# Mutating a nanobody against a four-helix bundle protein

The target is a four-helix bundle protein from bacterial candidate phyla.

Target sequence: MKVDDLIVYNKLFNLAIEIHYLTLEFPKYELYEIGSQLRRSSNSAPANLAEGFGNKYTKIYSISISRAQGEIRETVHHLKIAHRKSYLEKERLNYFLDQYDECGRMLYSLNLSILKKKNKSDS

Starting nanobody, numbered sequentially along the chain: QVQLVESGGGLVQAGGSLRLSCAASRSDVRVIYIGWYRQAPGKQRELVADINGFGNTIYADSVKGRFTIARDNAKNTAYLQMNSLKPEDTAVYYCNALVKQRGVQRLWGQGTQVTVSS

Predicted structure:
């Protein structure tokens, strides 16, 4: 099984691409400011998931999932700031918030599944 | 030079339907997202609907359930099906797209009048 088989990994990957193009519409002076911060955090979410995927130590895999969730929260923070700076409309902000909320729920369920399998295997 | 080619506007009675289309004039560009904004006299331009290359869509709350956007990626074309039209949908509808050719640029169509009579 590859990390590419995880639905949430692919959603985070595609969202990172969408964020990339979103930031290119920002004023040029944001290229290395909020634009760079958004590109980094949105890409880090799936990257953390890929890094921890399949780790034989369940806790390390679980930590990687928690890091991905943290990058989602950072991405959402920056998106809210970008909206207050008028770089994207409310409807487009709400689209990303809904997509990332779904990803967060998927990561939570994935983490629970991993921990439950570990407990059963050990018992 | 890439242009957006729009069609499909007109006059319709309330409750009626219209279908708008918008196509990029060249096939050698990548359309990142494409959709419509609208502007009624004396009002600010507002997002109506948008669709990206992954098939994910955005709709204004005022059109959810009545309007449907779809795209044909092979033709760089988007379609907006507008059902159950109301007089408050009367506006100029502007196709809008983010395209990548050499760089990334935002393009606007010329606008298409949609008029919904009561």
């Amino acid at each position: 099984m590859k990390v590419d088989d995880l639905i949430v990994y692919n959603k985070l990957f595609n969202l990172a691409i969408e964020i990339h193009y979103l930031t290119l519409e920002f004023p040029k002076y944001e290229l290395y400011e909020i634009g760079s911060q958004l590109r980094r955090s949105s890409n880090s979410a799936p990257a953390n998931l890929a890094e921890g995927f399949g780790n034989k130590y369940t806790k390390i895999y679980s930590i990687s999932i928690s890091r991905a969730q943290g990058e989602i929260r950072e991405t959402v923070h920056h998106l809210k700031i970008a909206h207050r700076k008028s770089y994207l409309e409310k409807e487009r902000l709400n689209y990303f918030l809904d997509q990332y909320d779904e990803c967060g729920r998927m990561l939570y369920s994935l983490n629970l599944s991993i921990l439950k399998k570990k407990n059963k295997s050990d018992s | 030079q890439v242009q957006l080619v729009e069609s499909g506007g007109g006059l319709v009675q309330a409750g009626g339907s219209l279908r708008l289309s918008c196509a990029a004039s060249r096939s050698d560009v990548r359309v990142i997202y494409i959709g419509w904004y609208r502007q009624a006299p004396g009002k600010q331009r507002e997002l109506v609907a948008d669709i990206n290359g992954f098939g994910n869509t955005i709709y204004a709350d005022s059109v959810k359930g009545r309007f449907t956007i779809a795209r044909d990626n092979a033709k760089n074309t988007a379609y907006l099906q507008m059902n159950s039209l109301k007089p408050e949908d009367t506006a100029v509808y502007y196709c809008n797209a983010l395209v990548k050719q050499r760089g990334v640029q935002r393009l606007w169509g010329q606008g298409t009048q949609v008029t919904v009579s009561s």

All structures and effects described here are computed by a structure prediction model, not measured, and real binding may differ.

## Y33H

The nanobody's Y33, in CDR1, packs against the target's E25 and hydrogen bonds to it. With histidine here, predicted affinity increases, and the variant becomes the parent for further mutations.

H33 keeps the hydrogen bond to E25 and adds one to the target's R92, although the nanobody's D50 loses its salt bridge with that arginine. Histidine can both donate and accept hydrogen bonds, which probably suits a spot between an acidic and a basic residue.

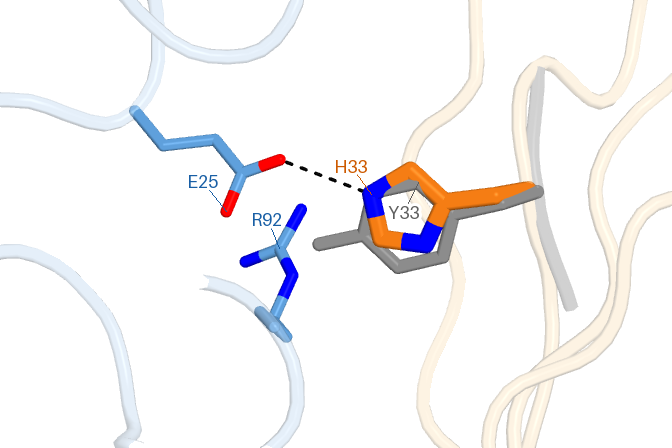
Y33H beside the target's E25 and R92, with the old side chain in gray, the new one in orange and target residues in blue. The close-ups each come from a single predicted structure, whose polar contacts are dashed; the text goes by what most predictions agree on, which may be fewer bonds.

## L98K + K100W + V104F

All three mutations fall in CDR3. L98 rests on the target's Y21 and E25, K100 grazes Y21, and V104 sits against Y21 and L24. Computed binding goes down sharply, and the parent is kept.

The model cannot place this variant reliably, so its contacts are unknown. A new charge and two large rings may overwhelm the packing around Y21, but no single mutation can be blamed.

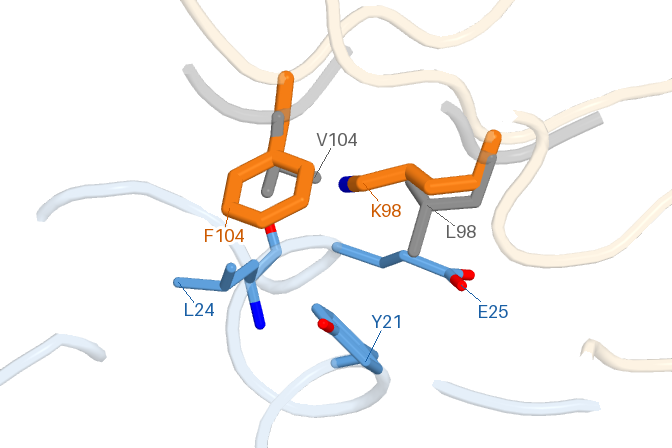
L98K and V104F with the target's Y21, L24 and E25.

## K100N

Here only K100, with its marginal contact to the target's Y21, is replaced. The variant underperforms in silico and is dropped.

N100 touches Y21 just as lightly. Elsewhere, the nanobody's Y37 gains a hydrogen bond to the target's R92, and D50 recovers its salt bridge. These contacts do not explain the decline.

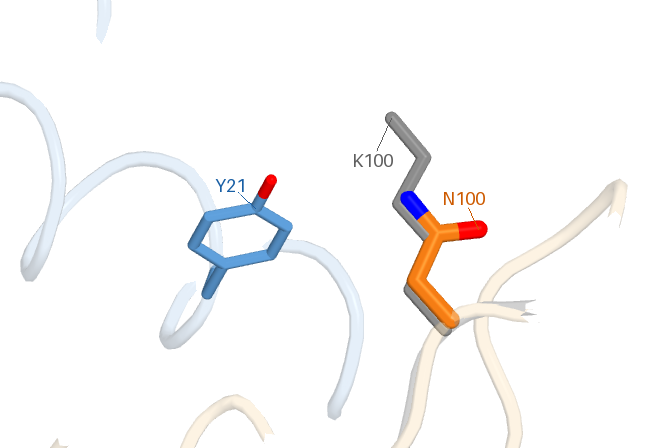
K100N near the target's Y21.

## R30Y + I32L + N56S

In CDR1, R30 hydrogen bonds to the target's Y21 and I32 packs against the same ring. In CDR2, N56 hydrogen bonds to the target's E18 and Y95 and leans on the latter. Predicted binding is greatly reduced, so the parent stays.

Y30 finds no lasting contact, L32 still meets Y21, and S56 holds Y95 but loses E18. The nanobody's L98 also leaves Y21, while Y37 and D50 gain bonds to R92. Serine may be too short to span both partners of N56, though the three effects cannot be separated.

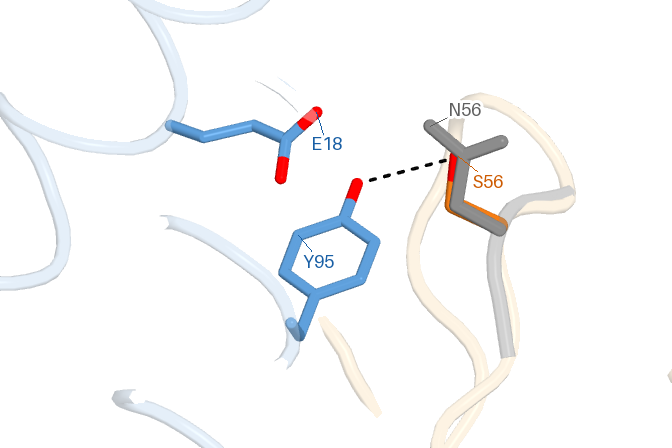
N56S with the target's E18 and Y95.

## I32F

This mutation puts an aromatic ring in place of I32, which lies against the target's Y21. The result is expected to be a weaker binder and is not kept.

F32 still packs on Y21, but the nanobody's V104 no longer does. The larger side chain probably takes up room that the two residues had shared.

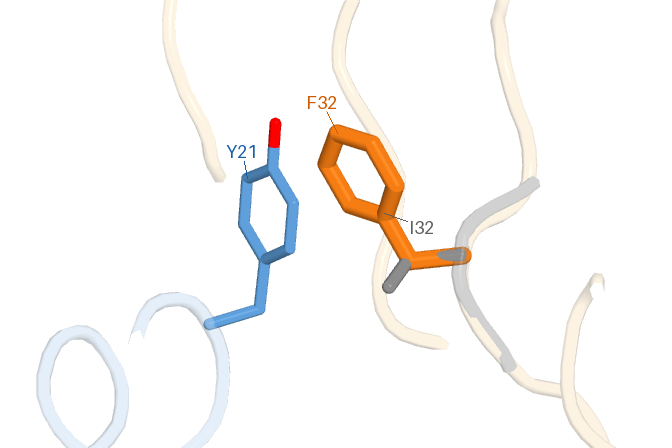
I32F against the target's Y21.

## T57R

T57, in CDR2, only brushes the target's Y95. Predicted binding is essentially unchanged with arginine, and the parent retains threonine.

R57 makes the same faint contact. This side chain seems to lie largely outside the interface, where added length and charge find no partner.

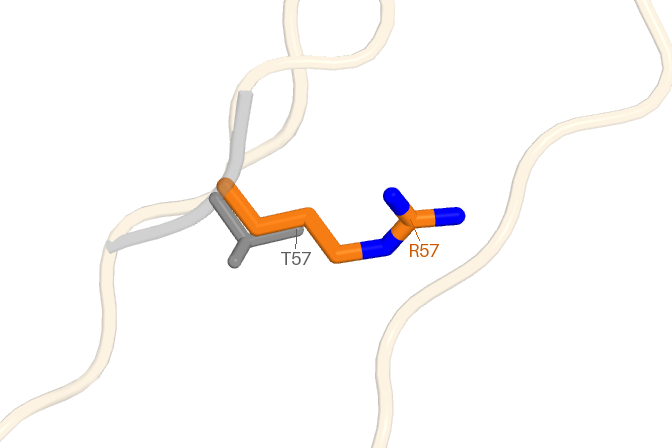
Close-up of T57R, with no target residue near enough to be drawn.

## N56K

Lysine replaces the nanobody's N56, whose amide links the target's E18 and Y95. Predicted affinity decreases steeply, and the mutation is discarded.

Despite its positive charge, K56 forms no salt bridge with E18 and scarcely reaches either partner. The nanobody's R30 and V104 also lose Y21, and L98 loses E25. Gains for L47 with the target's E89, D50 with R92 and R106 with E25 do not compensate. The position likely needs the particular reach and hydrogen bond geometry of asparagine.

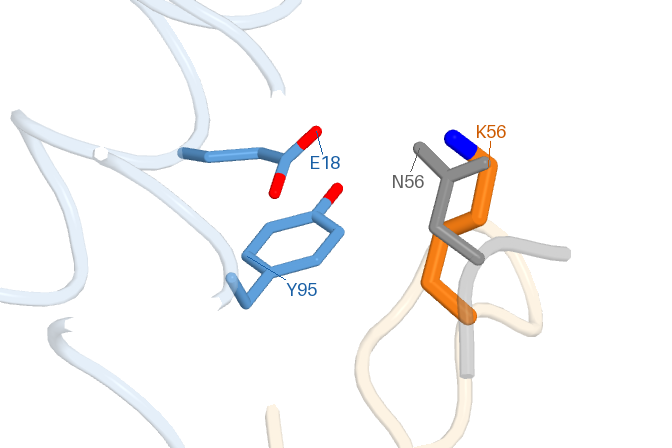
N56K with the target's E18 and Y95.

## F54K

F54, in CDR2, covers N14, I17 and E18 on one helix of the target. The lysine variant underperforms badly in silico, leaving the parent in place.

No dependable model of the complex emerges. A flexible, charged chain is presumably a poor substitute for a flat, nonpolar ring on this patch, even with a glutamate nearby.

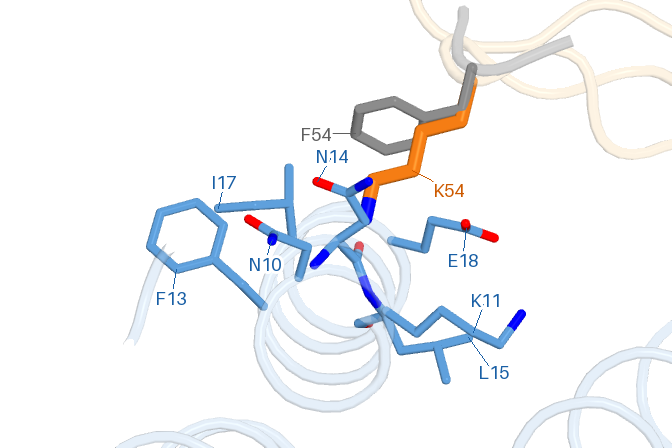
F54K, with the variant laid onto the parent's pose, among the target's N10, K11, F13, N14, L15, I17 and E18.

## I32Y

The nanobody's I32, a packing partner of the target's Y21, now becomes tyrosine. Computed binding goes down by a wide margin, and isoleucine stays.

As with phenylalanine, the new ring contacts Y21 while the nanobody's V104 loses it. Y37 and D50 gain their bonds to the target's R92, to no avail. Both aromatic substitutions suggest crowding, and the extra hydroxyl may make the fit harder still.

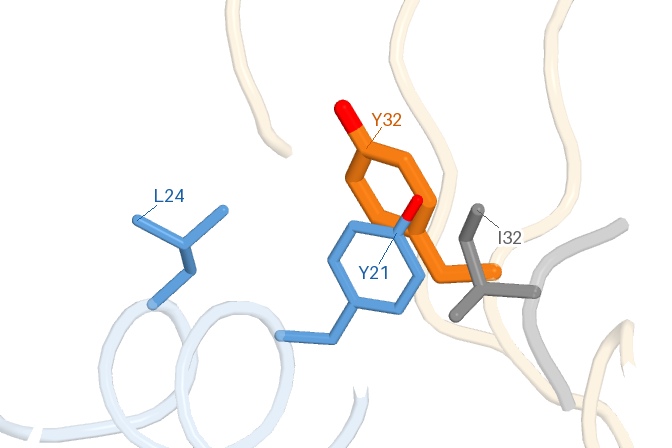
I32Y near the target's Y21 and L24.

## L98Y

L98 in CDR3 touches both Y21 and E25 of the target. With tyrosine in its place, the nanobody is expected to be a much weaker binder, so the parent stands.

Y98 packs only against E25, and the nanobody's R106 loses its salt bridge to that glutamate. R30 picks up some packing on Y21. The bulky ring plausibly disturbs an arrangement in which leucine fits both target residues and leaves E25 accessible to R106.

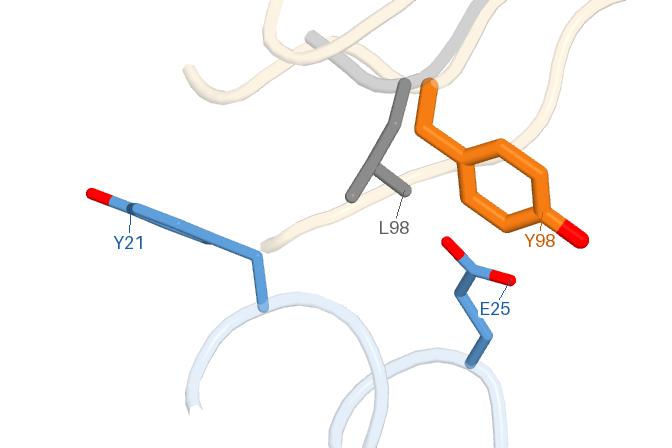
L98Y with the target's Y21 and E25.

## V104P

Proline replaces V104, the CDR3 residue that nestles against the target's Y21 and L24. Predicted binding is strongly reduced, and the variant is set aside.

P104 retains only L24. The losses spread across the nanobody: R30 gives up its hydrogen bond to Y21, H33 its hydrogen bond to E25, and L98 its packing on E25. Proline restricts the backbone, so it may reshape the loop and shift neighboring contacts.

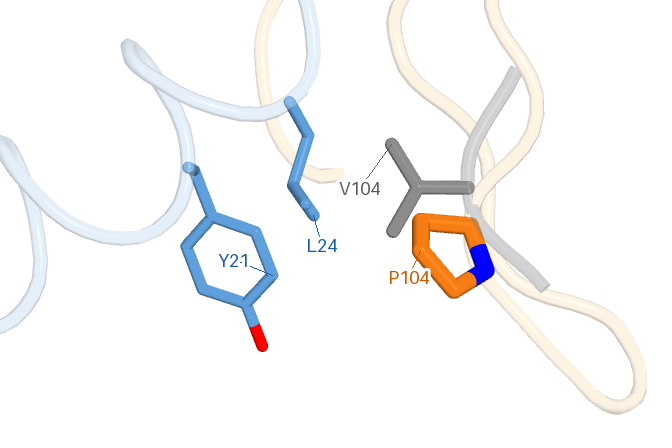
V104P with the target's Y21 and L24.

## G53M

G53, in CDR2, has no side chain and no consistent contact with the target. Methionine improves predicted binding, and this variant becomes the parent.

M53 packs against the target's I17 and Y21. Its flexible, nonpolar chain probably fills unused space beside F54. The nanobody's Y37 and D50 also bond to R92, but those bonds appear in several rejected variants too, making the new packing the likelier cause.

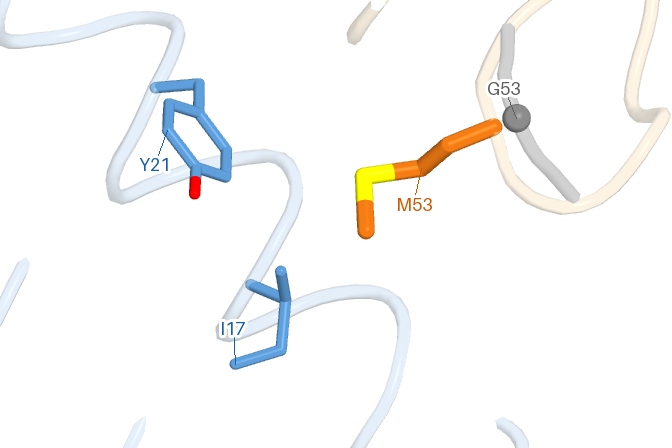
G53M with the target's I17 and Y21.

## H33R + Q101V + R102G

In the current parent, H33 hydrogen bonds to the target's E25, while Q101 and R102 in CDR3 make no persistent target contact. The triple variant outperforms the parent in silico and takes its place.

R33 forms a salt bridge with E25 and packs against the target's R92, despite their like charges. The nanobody's R106 adds a hydrogen bond to the backbone of E25. V101 and G102 remain out of steady contact. The salt bridge is a plausible source of the gain, but the other two mutations could contribute through the shape of CDR3.

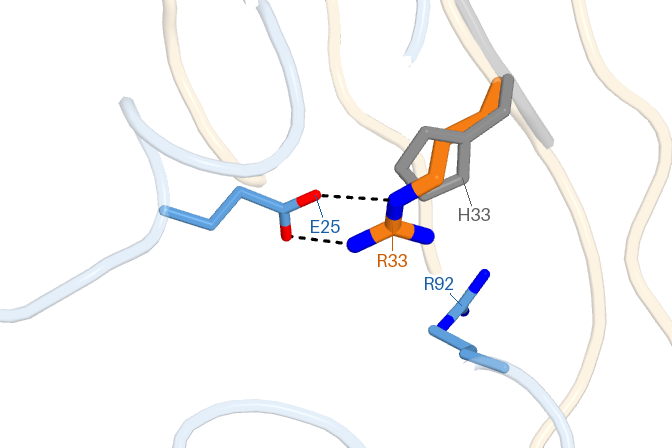
H33R with the target's E25 and R92.

## I32G + R33Y + L98R

The nanobody's I32 packs on the target's Y21, R33 pairs with E25 and lies against R92, and L98 touches Y21 and E25. Predicted affinity decreases greatly when all three change, and the parent is retained.

G32 loses its contact, and Y33 instead hydrogen bonds to the backbone of the target's E18. R98 makes a salt bridge with E25 but abandons Y21. Elsewhere in the nanobody, L47 and D50 stop packing on R92 and M53 leaves I17, while N52 gains a hydrogen bond to Y95. Moving the salt bridge apparently cannot make up for so much lost packing, though each mutation's share is unknown.

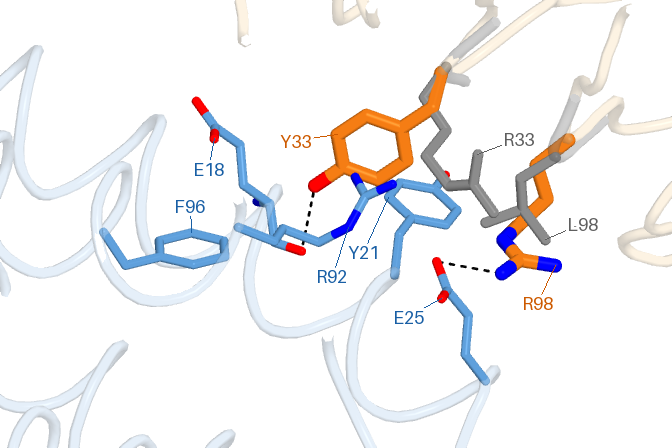
R33Y and L98R among the target's E18, Y21, E25, R92 and F96.

## R30G

In this parent, R30 of CDR1 only skims the target's Y21. Computed binding stays about level with glycine, and the mutation is not carried forward.

G30 has no stable contact with the target. The arginine, which hydrogen bonded to Y21 in an earlier parent, seems to contribute little here.

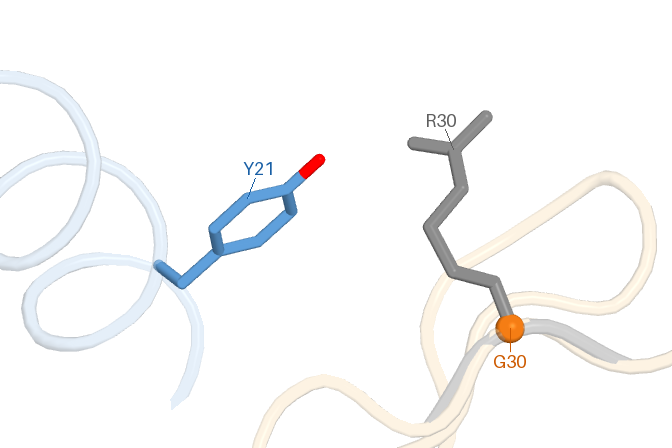
R30G near the target's Y21.

## N52H

N52, in CDR2, hydrogen bonds to the target's E18. Histidine reduces predicted binding, so asparagine remains.

H52 preserves the hydrogen bond and even adds packing on E18. The contacts offer no clear reason for the loss, although the ring may fit less comfortably than the smaller amide.

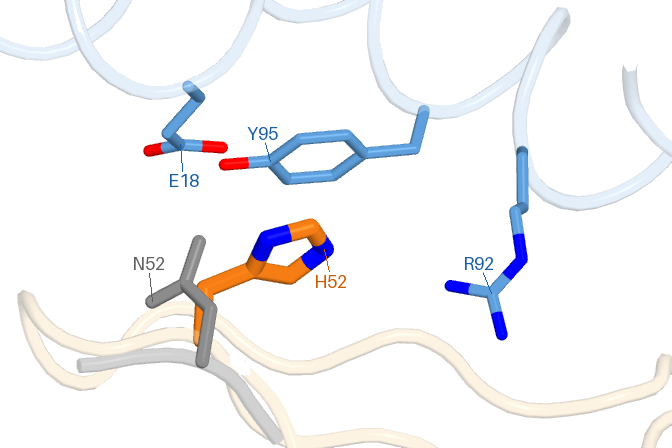
N52H with the target's E18, R92 and Y95.

## The resulting nanobody

The best design carries Y33R + G53M + Q101V + R102G. It is expected to be a much stronger binder than the starting nanobody, and its interface is predicted with confidence.

Final sequence: QVQLVESGGGLVQAGGSLRLSCAASRSDVRVIRIGWYRQAPGKQRELVADINMFGNTIYADSVKGRFTIARDNAKNTAYLQMNSLKPEDTAVYYCNALVKVGGVQRLWGQGTQVTVSS

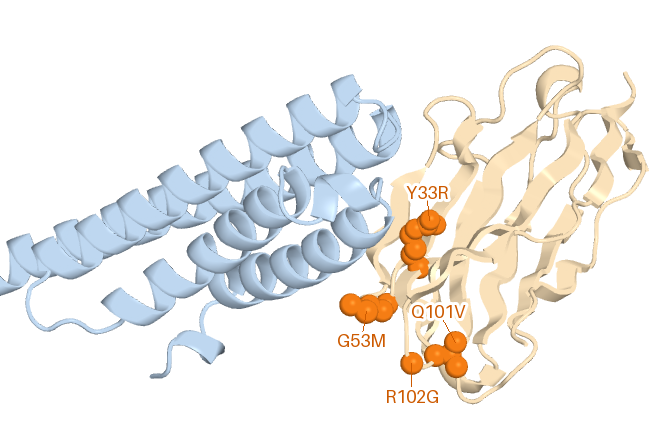
The whole final complex, with the target in pale blue, the nanobody in pale orange and side chains that differ from the start as orange spheres.

## What the predictions favor against this target

The predictions favor closely fitted nonpolar side chains around the target's I17, Y21 and L24. The nanobody's I32, M53, L98 and V104 share Y21, while F54 covers N14, I17 and E18. Adding methionine at the vacant position 53 helps, whereas aromatic rings at 32 or 98 appear to crowd their neighbors.

The target's charged residues call for well-placed polar partners. E25 pairs with the nanobody's R33 and R106, and histidine also outperforms tyrosine at 33 in silico. E18 is best served by the compact amides of N52 and N56, the latter also reaching Y95. The target's R92 pairs with D50 and is flanked by the nanobody's Y37, L47 and I58, with Y37 also holding E89 and I58 resting on E91 and Y95.

Besides those aromatic substitutions, the predictions disfavor lysine at 54 or 56, proline at 104, histidine at 52 and asparagine at 100. Positions 30 and 57 tolerate the single mutations tried but gain nothing from them.